# Fitting a nanobody to a TF-B3 domain

A site that mixes hydrocarbon with charge poses a double problem: a binder must cover the nonpolar surface while leaving nearby polar groups a partner or access to water. The site on this TF-B3 domain-containing protein from Crotalaria pallida is of that kind, with aromatic and aliphatic side chains lying among acidic and basic ones on strands and loops.

Target sequence: MLGHNCSIDQIVQMANETVFNLPVVDTLEIVNIANKQEYQVPAAFIQNYHNQLGVYWTIHCLDGSVFKFYYLESRGRSNWGRIMFGWKDFQASLRIADGQTVTFKYLGMSRFRVDLPAPVMEEEEEKN

Starting nanobody: EVQLVESGGGLVQAGGSLRLSCVASGISLKDHFLAWYRQPPGNERDWVATIVEKHISYADSVKGRFTVSRDNAKNTLYLQMNSLEPEDTATYYCWDENKKIWGQGTLVTVSS

Folding the sequences together gives this model.
Amino acid sequence: MLGHNCSIDQIVQMANETVFNLPVVDTLEIVNIANKQEYQVPAAFIQNYHNQLGVYWTIHCLDGSVFKFYYLESRGRSNWGRIMFGWKDFQASLRIADGQTVTFKYLGMSRFRVDLPAPVMEEEEEKN
Amino acid sequence: EVQLVESGGGLVQAGGSLRLSCVASGISLKDHFLAWYRQPPGNERDWVATIVEKHISYADSVKGRFTVSRDNAKNTLYLQMNSLEPEDTATYYCWDENKKIWGQGTLVTVSS
Repeated sequence: MLGHNCSIDQIVQMANETVFNLPVVDTLEIVNIANKQEYQVPAAFIQNYHNQLGVYWTIHCLDGSVFKFYYLESRGRSNWGRIMFGWKDFQASLRIADGQTVTFKYLGMSRFRVDLPAPVMEEEEEKN
Repeated sequence: EVQLVESGGGLVQAGGSLRLSCVASGISLKDHFLAWYRQPPGNERDWVATIVEKHISYADSVKGRFTVSRDNAKNTLYLQMNSLEPEDTATYYCWDENKKIWGQGTLVTVSS
């Protein structure tokens, strides 16, 4: 042992910082549809990770924003789970366009990263 | 010891109303991701309604007829069912997504 002291706060801070350095386990792609609130999650993703997926997902964005999706795994007739809530705020904040595919980099334990650039706004498009 | 118990089911004529209750013990339902499901005779369970925090969603087949609500003081989830149709005949279950537990179910029979 190197004899360094780590407080509980320092250990928690180190854990939080490693979220951005976690290896990408897999990717999840969802196409944004204007005014849609609920999104089905591909069955293959659910089949692979259902034992890790909790009631809400944490979405970490490049600008430091963090969003929460509410996830309901289907029971009964369907094998699909759905993002029930949270997409609207996420879409609005990042100005995701109708028809735009969003790639979520899965980090394990219902944590995701989205590597979208700064929001593409009509004012910025006029610069050149 | 953690359990959900539904009640309020019964026989009702088409067009009638029922209010289902789901009382939790051993846990608090506050801030939990809660849902109602139903299982028609001989079929799989179908999602009916969800409530979590301020968010509420309904299956298309029940929108405008059913209302989900929660009373945190009574630790109870409710489903108000109006304008009942024979197709609403099913055993109704409450579900706590946070704890992954089902209630035992309450039977609703809607006669034509």

All structures and effects on binding described here are computed, not measured. Residues are numbered sequentially along each chain, without an antibody scheme.

1. F33L, in the binder's CDR1, is expected to help. Phenylalanine lies against target V55, Y70, Y71 and L72, while leucine keeps only V55 and L72. Binder E97 gains a hydrogen bond to the backbone of target E73, and binder K100 a salt bridge to its side chain, so the smaller residue may let these neighbors settle. This design becomes the running best.

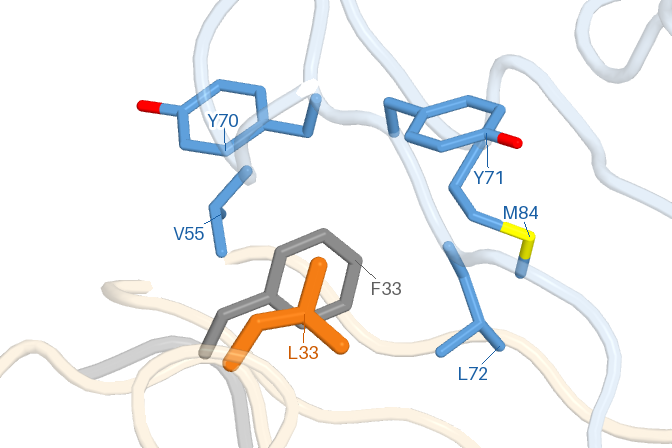
F33L, with the old side chain gray, the new one orange, and target V55, Y70, Y71, L72 and M84 blue. In every panel, a dashed line is a polar contact in that particular model; the text follows the consensus of the predictions, so the two can differ.

2. K100D, in CDR3, is predicted to be very harmful. The lysine pairs with target E73, although it also lies near the positive target R75. The variant cannot be placed reliably, plausibly because aspartate turns the attraction to E73 into repulsion.

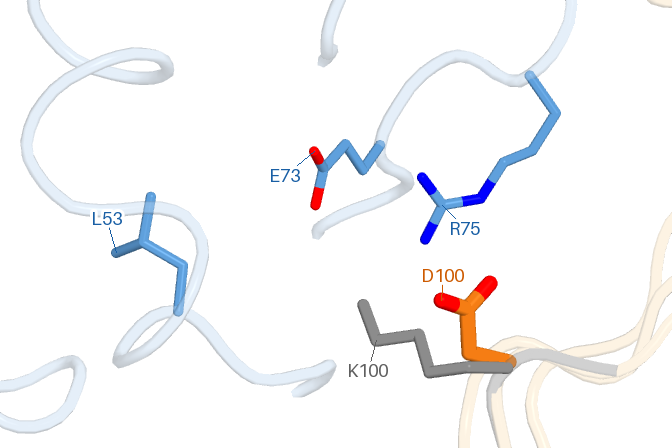
K100D laid onto the earlier pose, with target L53, E73 and R75.

3. The calculation favors E97D, in CDR3. Aspartate preserves the packing against target V55 and L72 and the hydrogen bond to the E73 backbone. Its charge no longer sits close to that of E73, which probably relieves repulsion. The substitution is carried forward.

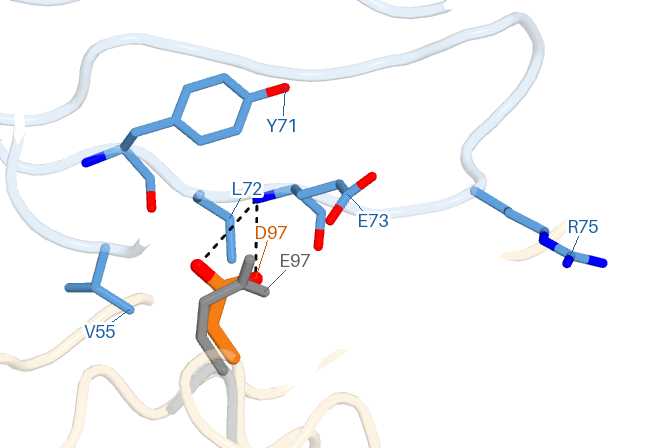
E97D with target V55, Y71, L72, E73 and R75.

4. With L33V, the nanobody is much less likely to bind, by the model. Leucine touches target V55, Y70 and L72 in the running best, whereas valine reaches only V55. Binder E53 also loses its salt bridge to target K68. Valine seems too short, or wrongly shaped, to keep this region seated.

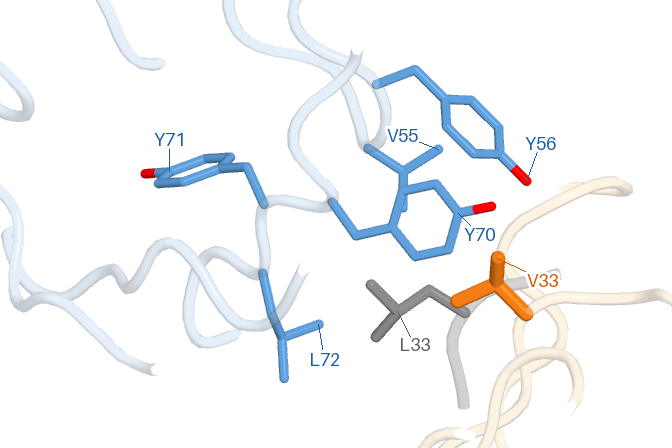
L33V with target V55, Y56, Y70, Y71 and L72.

5. S57V, in CDR2, is expected to hurt badly. Serine hydrogen-bonds to target E38 and rests against target F85. Valine yields no dependable model of the complex, perhaps because it lacks the hydroxyl and adds bulk.

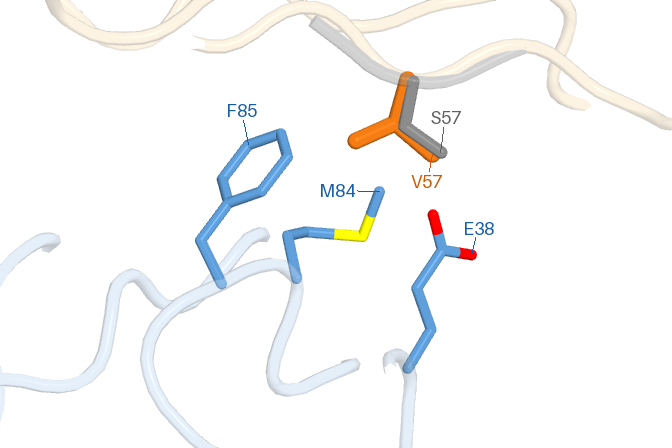
S57V laid onto the earlier pose, with target E38, M84 and F85.

6. D31Y, in CDR1, is predicted to be harmless but no improvement. A backbone hydrogen bond to target Y56 gives way to a glancing contact, and binder D46 loses its salt bridge to target R77. Neither interaction appears decisive. The running best keeps D31.

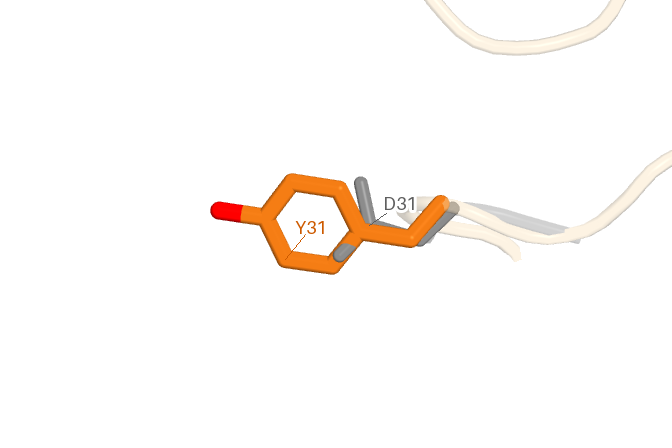
D31Y, with no target residue close enough to be drawn.

7. L33I with T50V, in CDR2, is strongly disfavored by the calculation. Beforehand, L33 meets target V55, Y70 and L72, and T50 meets target M84; afterward, the model finds no convincing arrangement. Branching near the backbone at 33 or losing the hydroxyl at 50 could be responsible.

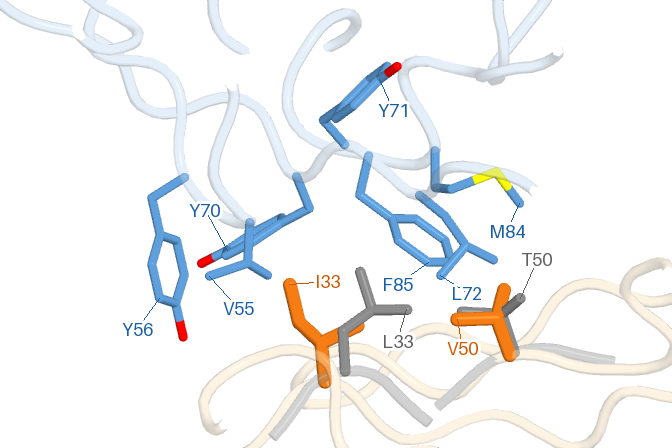
L33I and T50V with target V55, Y56, Y70, Y71, L72, M84 and F85.

8. L33F combined with W95I, in CDR3, is predicted to be very harmful. A ring replaces the leucine beside target V55, Y70 and L72, while a tryptophan that only grazes target L72 and E73 is removed. The resulting placement is too uncertain for contacts to explain the loss.

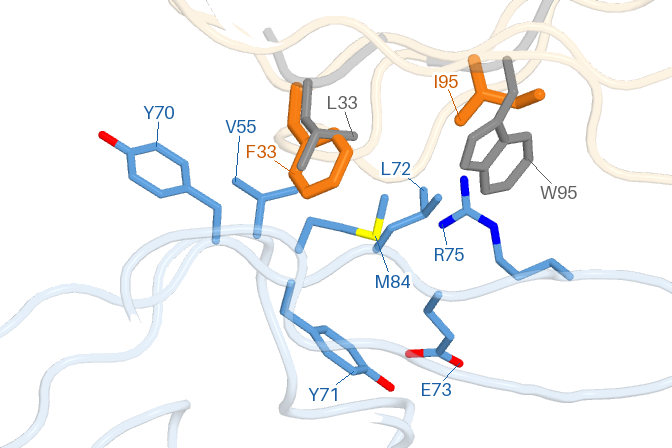
L33F and W95I with target V55, Y70, Y71, L72, E73, R75 and M84.

9. L33F alone is expected to hurt. The ring adds target Y71 and M84 to leucine's contacts, but binder W47 parts from target R82, so broader local packing may cost fit elsewhere. The loss is milder than in design 8, suggesting that W95I does damage there.

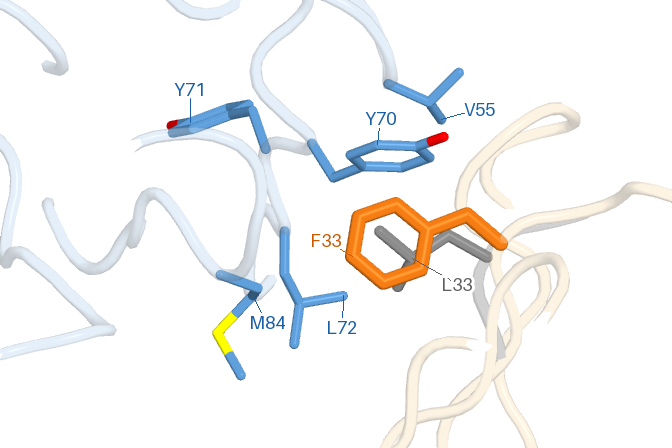
L33F with target V55, Y70, Y71, L72 and M84.

10. Together, D97Q and K99R in CDR3 make the nanobody more likely to bind, by the model. Glutamine keeps aspartate's contacts, packs against target E73 and adds a hydrogen bond to the backbone of target Y71. Its neutral amide can both donate and accept, which should suit backbone groups beside an acid. Binder Y37 gains contact with target R75 and N79, and binder R45 a backbone hydrogen bond to N79, while binder L33 leaves target L72 and binder D46 leaves target R77. Neither residue at 99 touches the target steadily, but the two substitutions are not tested apart. Both enter the running best.

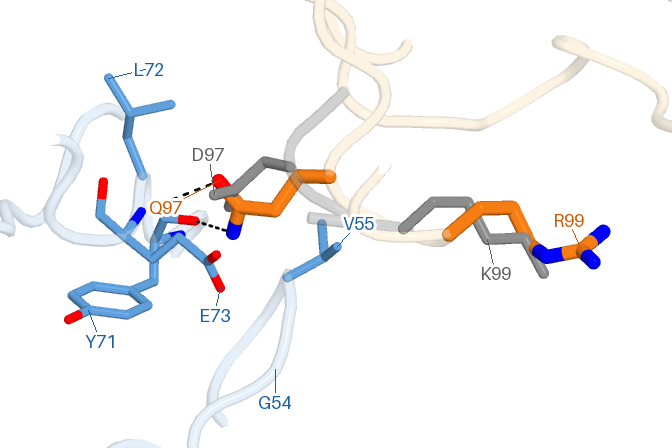
D97Q and K99R with target G54, V55, Y71, L72 and E73.

11. The calculation strongly disfavors L33I paired with E53M, in CDR2. L33 rests on target V55, while E53 forms a salt bridge with target K68 and both hydrogen-bonds to and packs against target Y70. No reliable complex emerges. Methionine cannot replace those polar links, though isoleucine, also present in design 7, may share the blame.

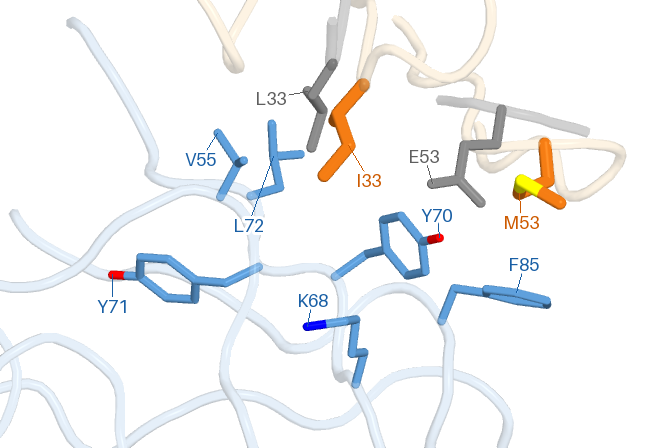
L33I and E53M with target V55, K68, Y70, Y71, L72 and F85.

12. Q97V is expected to hurt greatly. Valine retains only the contact with target V55, giving up the packing against L72 and E73 and the hydrogen bonds to the Y71 and E73 backbone. Framework links to target S78 and N79 also disappear, suggesting that glutamine helps position more than its own loop.

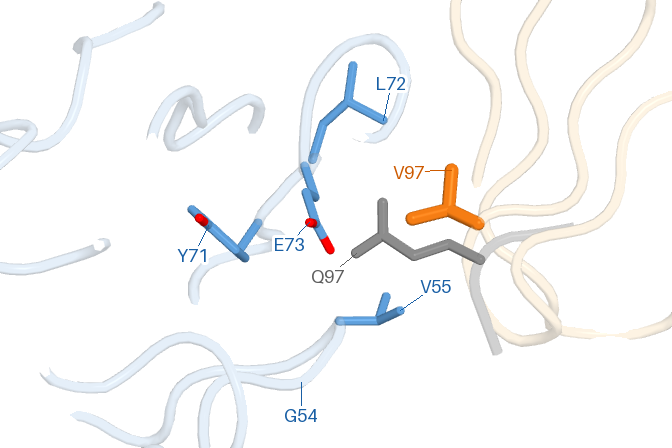
Q97V with target G54, V55, Y71, L72 and E73.

13. I56L with S57L, both in CDR2, is predicted to be very harmful. Position 56 loses a faint contact with target F85. Leucine at 57 lies against target M84 and F85 but forfeits serine's hydrogen bond to target E38, and binder Y37 and R45 lose hold of target N79. The added nonpolar contact apparently cannot compensate.

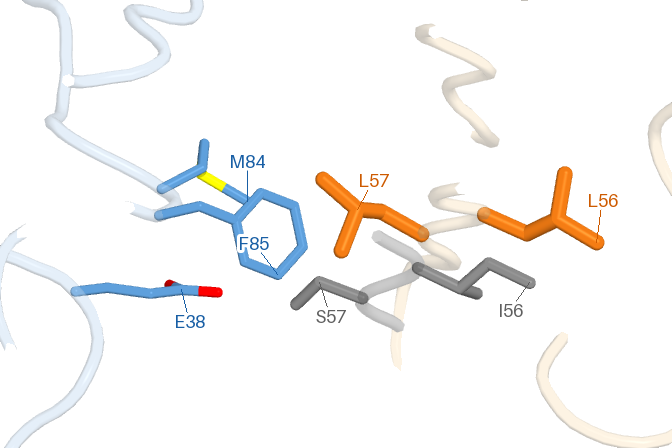
S57L and I56L with target E38, M84 and F85.

14. By the model, H55W in CDR2 leaves the nanobody far less likely to bind. Either ring sits against target Y70 and F85, so local contacts do not explain the result. Binder R45 and W47 lose backbone hydrogen bonds to target N79, hinting that the larger ring shifts the nanobody.

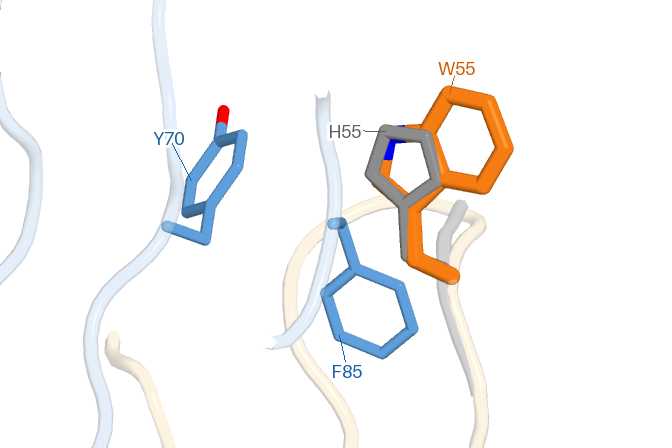
H55W with target Y70 and F85.

15. S57R with W95F is heavily disfavored by the calculation. Arginine exchanges the hydrogen bond to target E38 for bonds to target Q37 and the M84 backbone. Position 95 moves from target E73 and R75 to L72 and G76, and framework links to target S78 and N79 are lost. Either substitution could drive this rearrangement.

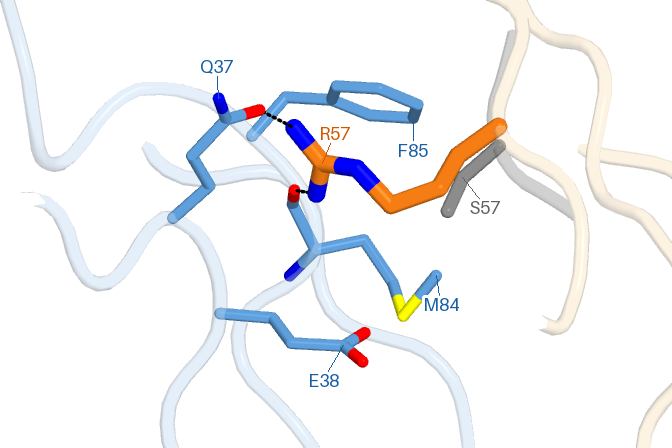
S57R with target Q37, E38, M84 and F85.

16. Q97Y is expected to hurt severely. Glutamine's amide bonds to the backbone of target Y71 and E73, an arrangement that a bulky, rigid phenol probably cannot reproduce. The model gives no trustworthy position for this variant.

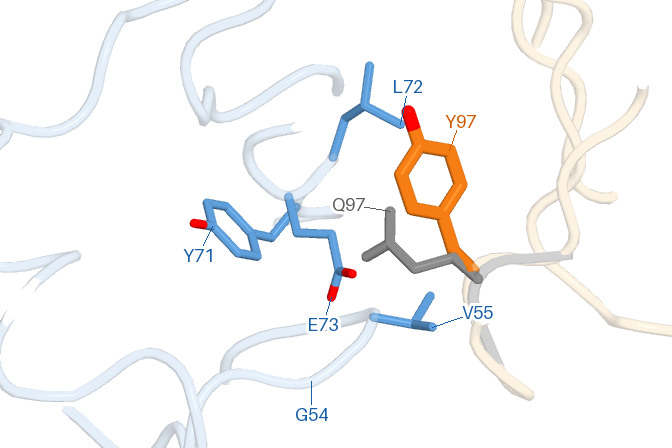
Q97Y laid onto the earlier pose, with target G54, V55, Y71, L72 and E73.

17. L33V, now in the presence of Q97 and R99, is again predicted to be very harmful. Both side chains touch only target V55, so direct contacts offer no explanation. Binder Y37 leaves target R75 and N79, and binder R45 loses its bond to N79, suggesting that shape at 33 influences how the framework sits.

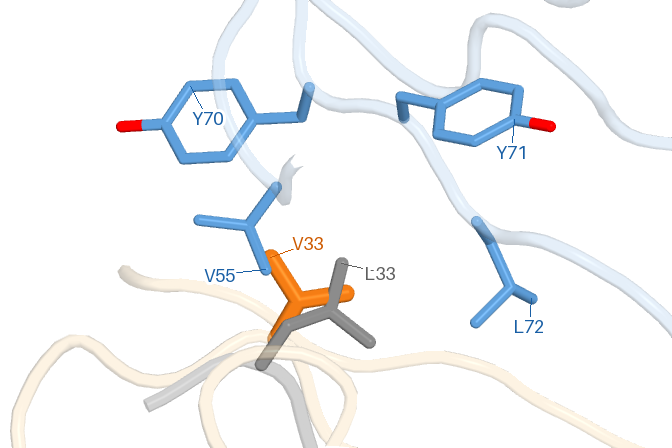
L33V with target V55, Y70, Y71 and L72.

Design 10 is the best overall, differing from the start by F33L, E97Q and K99R. The calculation favors it strongly over the starting nanobody and predicts its interface with confidence.

Final sequence: EVQLVESGGGLVQAGGSLRLSCVASGISLKDHLLAWYRQPPGNERDWVATIVEKHISYADSVKGRFTVSRDNAKNTLYLQMNSLEPEDTATYYCWDQNRKIWGQGTLVTVSS

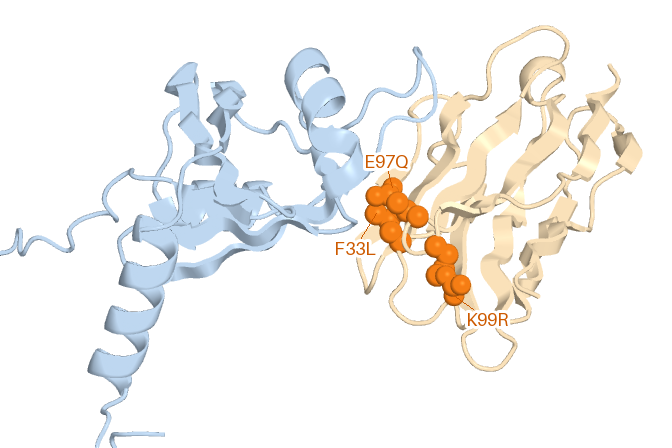
The final complex, with the target pale blue, the binder pale orange, and side chains that differ from the start as orange spheres.

Against this target, the predictions favor moderately sized side chains and well-placed polar groups. At binder position 33, beside target V55, leucine is preferred to phenylalanine or valine. At 97 they favor glutamine, bonded to the backbone of target Y71 and E73, over valine or tyrosine. Around target Y70 and F85, the favored design keeps binder V52 and H55, an acid at 53 for target K68, and a small hydroxyl at 57 for target E38.

It also keeps a positive charge at 100 for target E73 and aromatic residues at 37, 95 and 102 against target R75. Binder residues 44 to 47 hydrogen-bond to target S78 and N79, with W47 covering target L72, R82 and M84. The predictions disfavor reversing the charge at 100, enlarging the ring at 55, and trading the hydrogen bonds at 57 or 97 for nonpolar bulk.